# Side-chain replacements in a nanobody against a Clostridia protein

The target is a putative membrane protein from Clostridia: MSEVSSIGDILAVIVLEEAKSKVAGGAPIFIVWDREEQEKLALLLSRILKAMAHDLENGVFILTRH

The starting nanobody, numbered sequentially like the target, is: QVQLQESGGGLVQAGGSLRLSCAGSGRTDGILSMAWFRQAPGKEREFVSSITLAFNIPVYRDSVKGRFTIARDNAANAVYLQMNSLKPEDTAVYYCAATKINDKQGYWGQGTQVTVSS

The predicted pose of the binder on its target:
Amino acid sequence: MSEVSSIGDILAVIVLEEAKSKVAGGAPIFIVWDREEQEKLALLLSRILKAMAHDLENGVFILTRH
Amino acid sequence: QVQLQESGGGLVQAGGSLRLSCAGSGRTDGILSMAWFRQAPGKEREFVSSITLAFNIPVYRDSVKGRFTIARDNAANAVYLQMNSLKPEDTAVYYCAATKINDKQGYWGQGTQVTVSS
């Protein structure tokens, strides 16, 4: 079933450089070079922002309020 | 606009070491991640290492783990790549690259040649 149907506000986006055209909007966009960098940054930002990270499976992660 | 300048390339024997440096200038506020890529003749450019500057998150391609170290230089928008235990297969032009928060433009240096002789 949809995992994002009840998520809160998007606080940040973390995107691979090769996928940067897939994102837009008002939330801060963090552009990184490598999937491992993306995963590590998502973990760190989720702790700092008290957010959940969601992998959109297209080079984009979004962080949402709990 | 960000300008990136690489330095430190050269010729070295296998098993030796080199340190590459990359410094950013221009509108450097908001630089998020700096990276090293390399390209050998006739091959595609490949990721070597990156660091998320403000968060000090280094990442390495598998073939250089344990031999290469990326770190912030003294300048806020500068990094170095310490390359130890160099192998002939590390021979390539090494490019510095950077991203900025909220800026979809990627920034690339001109490259510096690293040649590892056996």
């Amino acid at each position: 079933m949809s995992e994002v149907s009840s998520i809160g506000d998007i606080l940040a986006v973390i995107v691979l450089e090769e996928a940067k055209s897939k994102v837009a909007g008002g939330a801060p966009i963090f552009i990184v070079w490598d999937r491992e960098e993306q995963e590590k940054l998502a973990l760190l930002l989720s702790r700092i922002l008290k957010a959940m990270a969601h992998d959109l499976e297209n080079g984009v992660f979004i962080l949402t309020r709990h | 606009q960000v300008q990136l300048q690489e330095s430190g390339g050269g010729l070295v024997q296998a098993g030796g070491s080199l340190r590459l440096s990359c410094a950013g200038s221009g509108r450097t506020d908001g630089i998020l991640s700096m990276a090293w890529f390399r390209q050998a003749p006739g091959k595609e450019r490949e990721f070597v290492s990156s660091i998320t500057l403000a968060f000090n998150i280094p990442v390495y391609r598998d073939s250089v783990k344990g031999r290469f170290t990326i770190a912030r230089d003294n300048a806020a928008n500068a990094v170095y790549l310490q390359m130890n235990s160099l192998k002939p297969e590390d021979t390539a032009v090494y490019y510095c690259a950077a991203t900025k928060i909220n800026d979809k433009q990627g920034y690339w240096g001109q490259g510096t040649q690293v040649t590892v002789s056996s």

Every structure and outcome here is a computed prediction, and none has been measured in an experiment.

Trial 1. The binder takes S33N, P58L and K104L. Its S33 hydrogen-bonds to target W33 and E37, P58 grazes target K40, and K104 packs and hydrogen-bonds with target K20 and V23. The predicted verdict is that the set stabilizes binding, so it becomes the parent sequence for further replacements. N33 bonds to the same partners, packs against target W33 and adds a bond to the target's I31 backbone. L58 stays peripheral, while L104 keeps a backbone bond to target K20 and rests on I31. The longer asparagine may help, but no replacement can be credited alone.

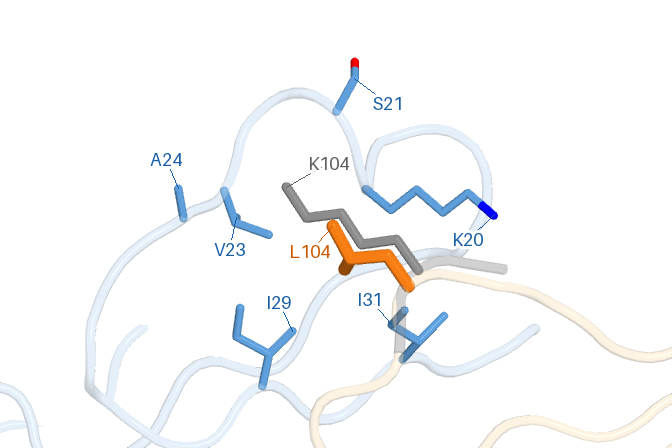
K104L near target K20, V23 and I31, with the old side chain gray, the new one orange and target residues blue. In every panel, a dashed line is a polar contact in that particular model; the text counts only contacts that most of the models share.

Trial 2. G106S replaces a CDR3 glycine that only brushes target K20. Introduce it and you get a predicted improvement in binding, so it joins the parent sequence. The serine hydrogen-bonds to target E17 and K20, probably giving these charged neighbors a polar partner at little cost in space.

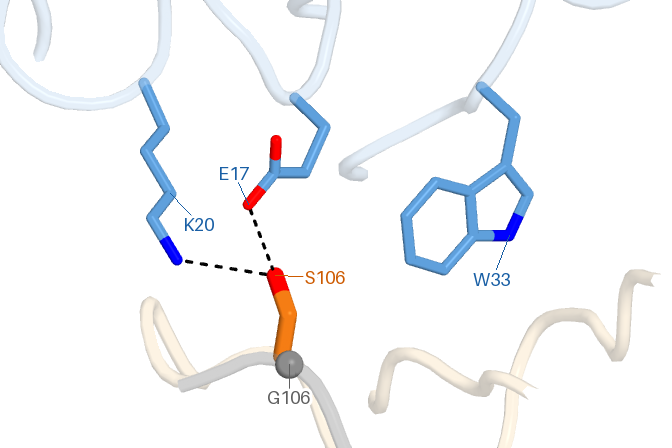
G106S with target E17, K20 and W33.

Trial 3. L32N alters a CDR1 leucine resting on target F30. Given this replacement, the model expects greatly diminished binding. N32 still meets F30 and bonds to the target's I31 backbone, but binder N33 loses its own bond there. The binder seems to give up a hydrophobic side chain merely to relocate a hydrogen bond.

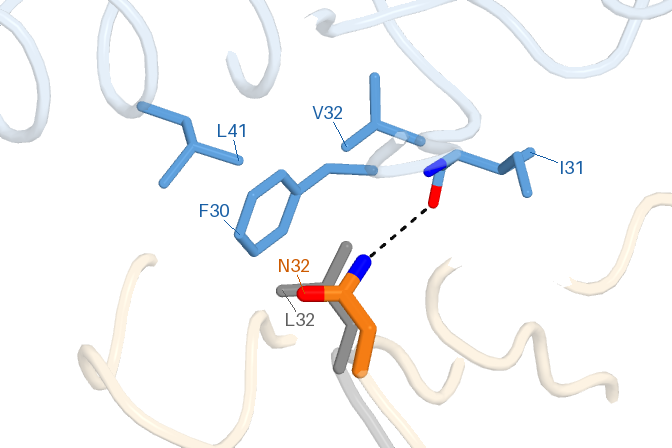
L32N with target F30, I31 and L41.

Trial 4. I57L reshapes a CDR2 side chain lying against target K40 and L41. What happens to predicted binding is that it goes down. Leucine keeps both contacts, and binder L58 gains a backbone bond to K40, but binder V59 loses target D34. Isoleucine's branching may seat the loop better on this helix.

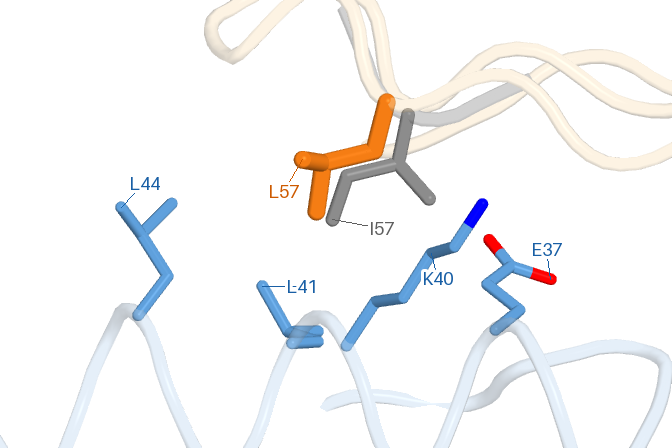
I57L with target K40, L41 and L44.

Trial 5. A97Y enlarges a CDR3 alanine that touches target W33. The binder bearing it is predicted to fall far short of the parent sequence. Tyrosine retains that contact and bonds to target E17, but binder N33 loses its hold on target W33 and I31. The ring probably crowds the pocket around the tryptophan.

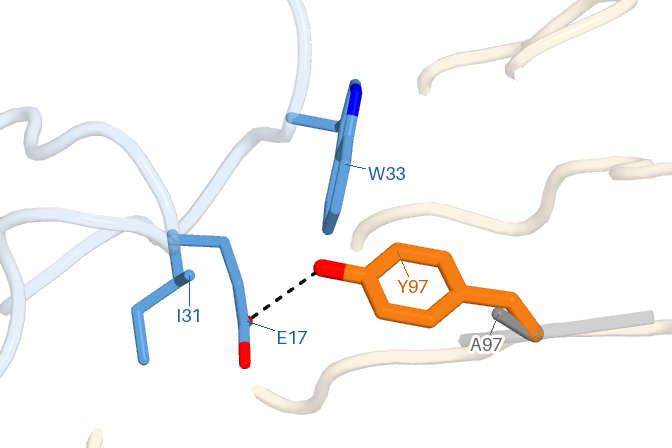
A97Y with target E17, I31 and W33.

Trial 6. V59R puts a positive charge in CDR2, where valine sits against target D34, E36 and E37. The computed verdict is strongly destabilizing for binding. Arginine forms salt bridges with D34 and E36, yet the binder's framework F47 loses target W33 and D34. Matching charges apparently cannot repay the disturbed packing.

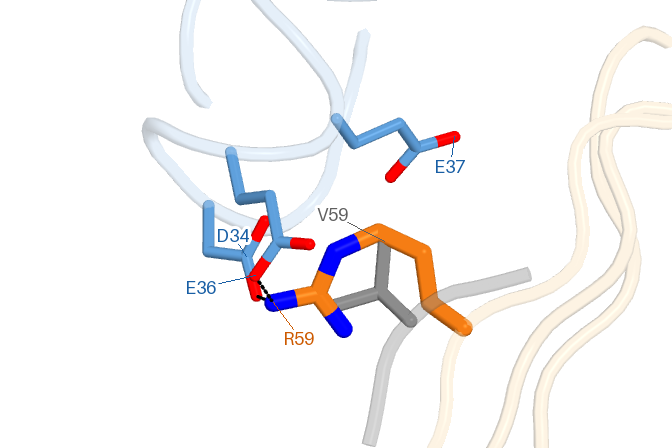
V59R with target D34, E36 and E37.

Trial 7. N33D and I57S come together, at an asparagine bonded to target I31, W33 and E37 and an isoleucine touching target K40 and L41. Introduce both and you get a steep decline in predicted binding. No reliable bound arrangement emerges. Aspartate may repel E37, and serine may cover too little of the helix.

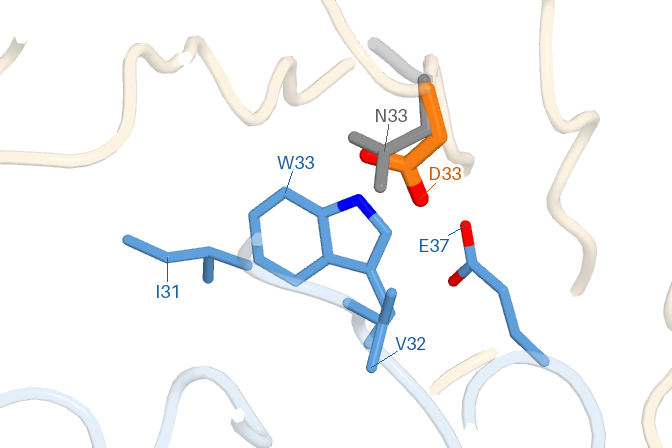
N33D, laid onto the parent sequence's pose, with target I31, W33 and E37.

Trial 8. F55L, I57V and L58Y all fall in CDR2. F55 covers target L41, L44 and L45, I57 meets target K40 and L41, and L58 skims target E36 and K40. Given these replacements, the model expects much weaker binding. L55 no longer reaches target L45 and V57 loses target L41, though Y58 makes a backbone bond to K40. Thinner coverage of the target's leucines is a likely cause.

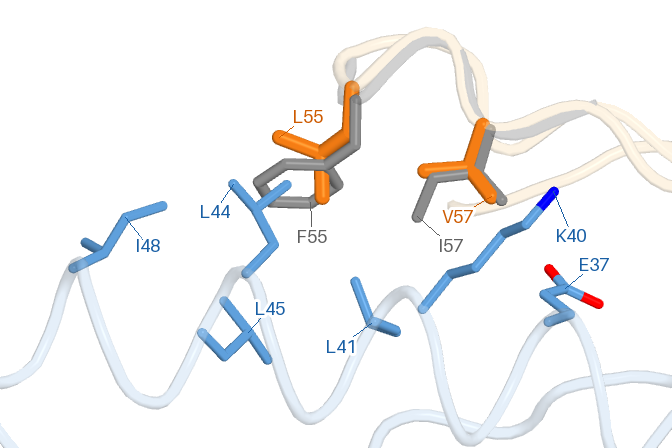
F55L and I57V with target K40, L41, L44 and L45.

Trial 9. L32M is paired with N102L. L32 leans on target F30, while N102 in CDR3 bonds to the target's I29 backbone through both backbone and side chain. Predicted binding goes down sharply. The model cannot place this binder with confidence. Leucine cannot make asparagine's side-chain bond, which may matter, but methionine could also contribute.

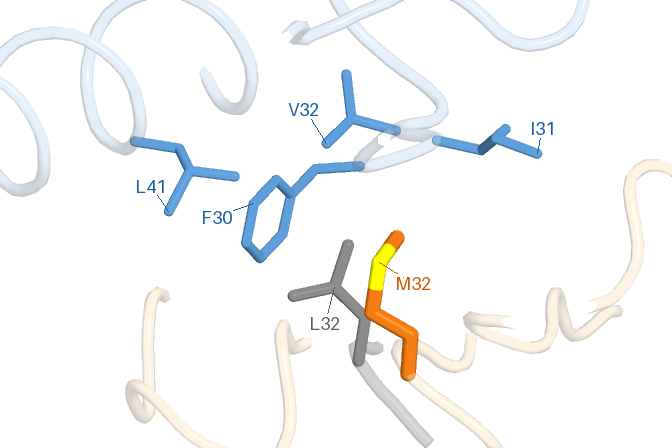
L32M with target F30, I31 and L41.

Trial 10. V59H replaces the valine nestled against target D34, E36 and E37. The binder bearing it is predicted to underperform the parent sequence by a wide margin. Its contacts are uncertain, but together with the arginine result, this suggests a site with room for only a compact side chain.

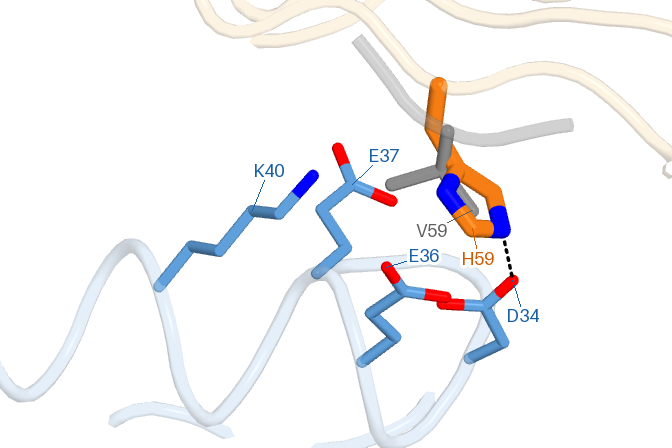
V59H with target D34, E36 and E37.

Trial 11. D103G removes a CDR3 side chain at a position that hardly meets target I29 and I31. The modelled verdict is destabilizing for binding. Glycine is equally peripheral, and although binder S106 gains contact with target W33, binder L104 loses its backbone bond to target K20. Added flexibility may loosen the loop.

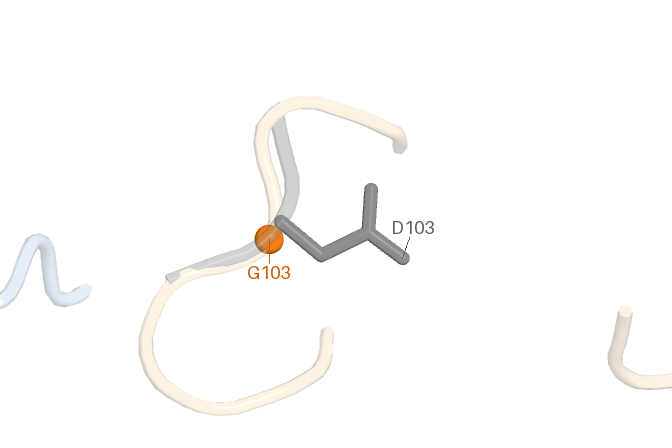
D103G, with no target residue near enough to draw.

Trial 12. A97W, A98S and S106D alter CDR3, where A97 touches target W33, A98 grazes it, and S106 bonds to target E17 and K20. Introduce them and you get a decline in predicted binding. W97 contacts target E17, V32 and W33, while binder N33 and A35 lose W33. S98 has no lasting contact, and D106 forms a salt bridge with target K20 but sits near the like-charged E17. Crowding and repulsion are both plausible.

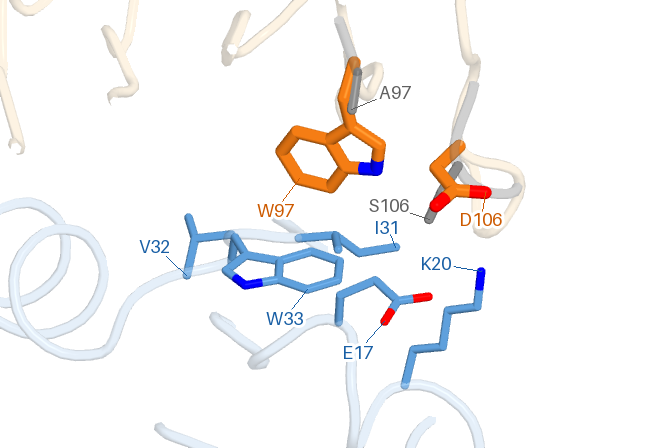
S106D and A97W with target E17, K20, V32 and W33.

Trial 13. A98Q lengthens a CDR3 alanine that scarcely reaches target W33. Given glutamine here, the model expects severely diminished binding. It finds no dependable complex, and the alanine's faint contact does not explain so large a loss.

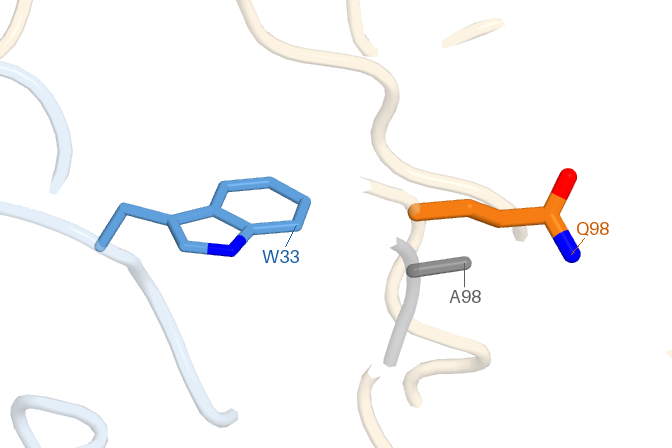
A98Q with target W33.

Trial 14. I57E and I101Y replace isoleucines that lie on target K40 and L41 and on target F30, respectively. What happens to computed binding is a large drop. The bound geometry is unresolved. Glutamate could pair with K40 but may suit L41 poorly, and tyrosine may be too bulky beside F30.

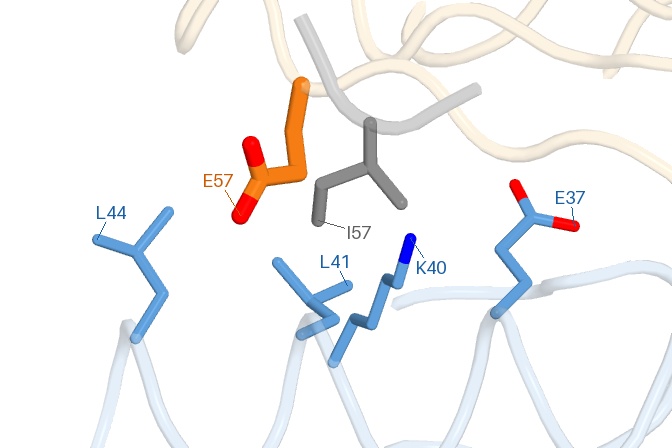
I57E with target E37, K40 and L41.

Trial 15. N33S, A35E and F55W arrive together. N33 bonds to target I31, W33 and E37, A35 in CDR1 abuts target W33, and F55 covers target L41, L44 and L45. The binder bearing them is predicted to do far worse than the parent sequence. No trustworthy pose results. Burying a charge against W33 is a plausible problem, though the three effects cannot be separated.

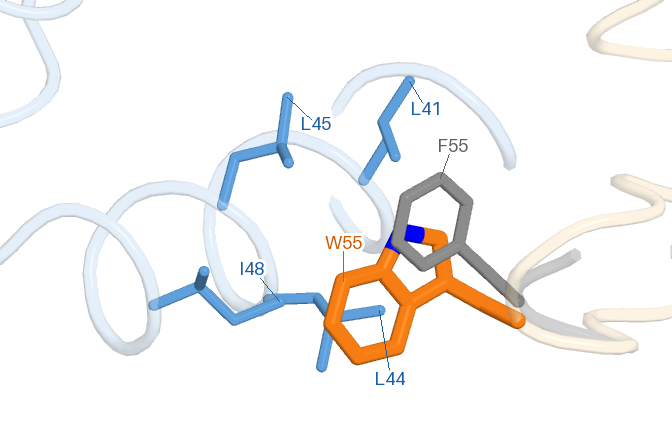
F55W, laid onto the parent sequence's pose, with target L41, L44, L45 and I48.

Trial 16. D103E extends the aspartate at the fringe of target I29 and I31. The predicted verdict is roughly neutral for binding, and the parent sequence stays. Glutamate only brushes I31. Unlike glycine, it may preserve the loop's behavior by keeping an acidic side chain.

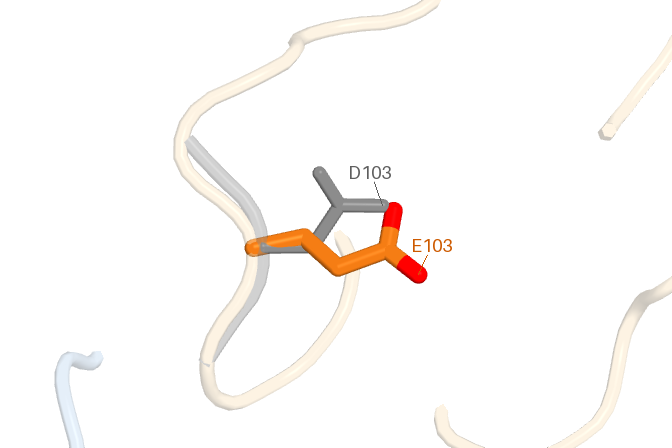
D103E, with no target residue within drawing range.

Trial 17. L104F is paired with S106T. In the parent sequence, L104 rests on target I29 and bonds through its backbone to target K20, while S106 bonds to target E17 and K20. Introduce the pair and you get no real shift in predicted binding, so neither is kept. F104 adds target V23, and T106 trades the hydrogen bonds for packing against target E17 and W33. Gains and losses may cancel.

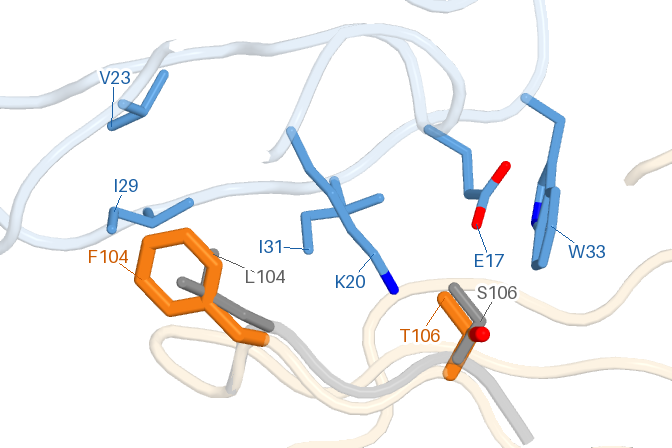
L104F and S106T with target E17, K20, V23, I29 and W33.

Trial 18. I57K and L104I replace the isoleucine on target K40 and L41 and the leucine by target K20 and I29. Given both, the model expects far poorer binding. It settles on no convincing placement. Lysine may repel K40, while branching near the backbone at binder position 104 could strain CDR3.

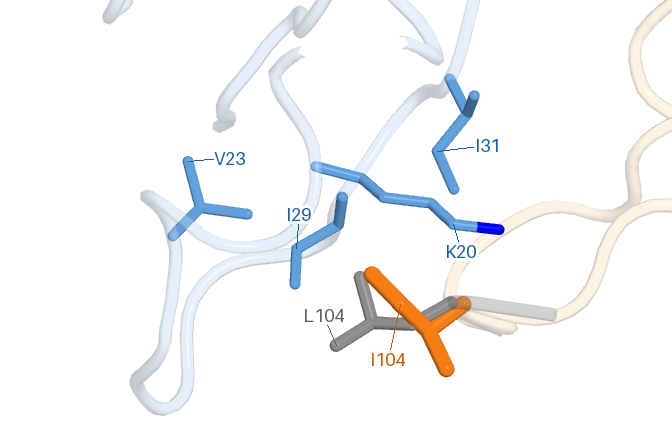
L104I with target K20, V23, I29 and I31.

Trial 19. T52V and F55W alter CDR2, where T52 hydrogen-bonds to target E37 and F55 lies across target L41, L44 and L45. Predicted binding goes up, and both are carried forward. V52 packs against E37, which now bonds to binder S50, and binder L58 gains a backbone bond to target K40. W55 keeps the leucines and reaches target I48. Broader hydrophobic coverage probably helps, though neither replacement is tested alone. The loss in trial 15 therefore likely involved the replacements accompanying F55W.

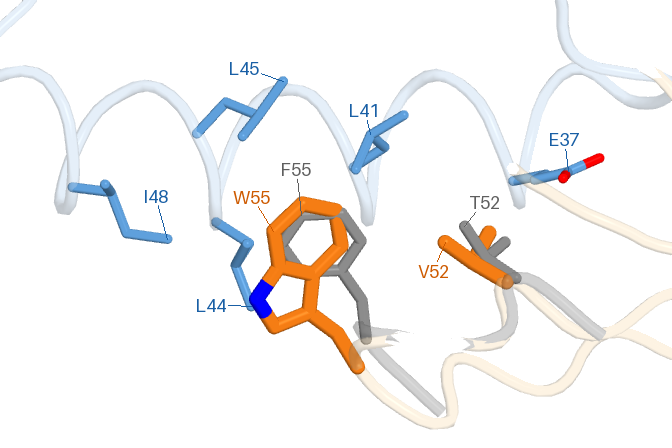
F55W and T52V with target E37, L41, L44, L45 and I48.

The best design carries S33N, T52V, F55W, P58L, K104L and G106S. It has a confidently modelled interface and is predicted to bind far better than the starting nanobody.

Its sequence is: QVQLQESGGGLVQAGGSLRLSCAGSGRTDGILNMAWFRQAPGKEREFVSSIVLAWNILVYRDSVKGRFTIARDNAANAVYLQMNSLKPEDTAVYYCAATKINDLQSYWGQGTQVTVSS

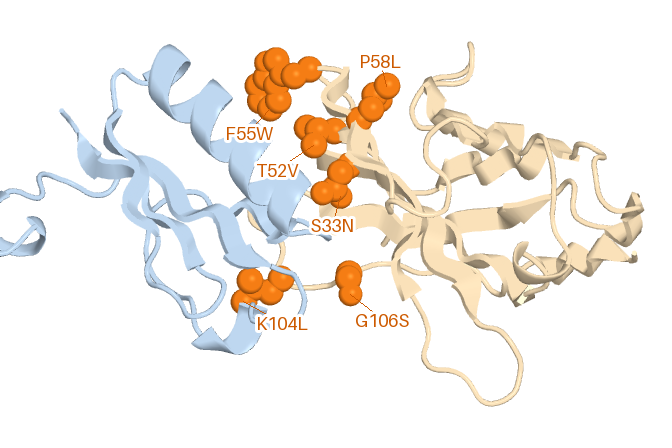
The final complex, with the target pale blue, the binder pale orange and side chains that differ from the start as orange spheres.

The predictions favor a snug pocket around target W33, lined by the binder's small A35 and A97, its aromatic F37, F47 and W108, and its hydrogen-bonding N33 and T99. Along the target's strand, they favor hydrophobic binder residues 32 and 101 against F30, with binder N102 bonding to the backbone of target I29.

On the target's helix from E36 to I48, the preferred binder has a large aromatic at 55, isoleucine at 57 and compact valines at 52 and 59. Near target E17 and K20, it has a small polar serine at 106 and a hydrophobic residue at 104. The predictions argue against bulk at binder positions 59, 97 and 98, asparagine at 32 and glycine at 103. Charges at 35 or 57 also look unfavorable, although that evidence comes only from combined replacements.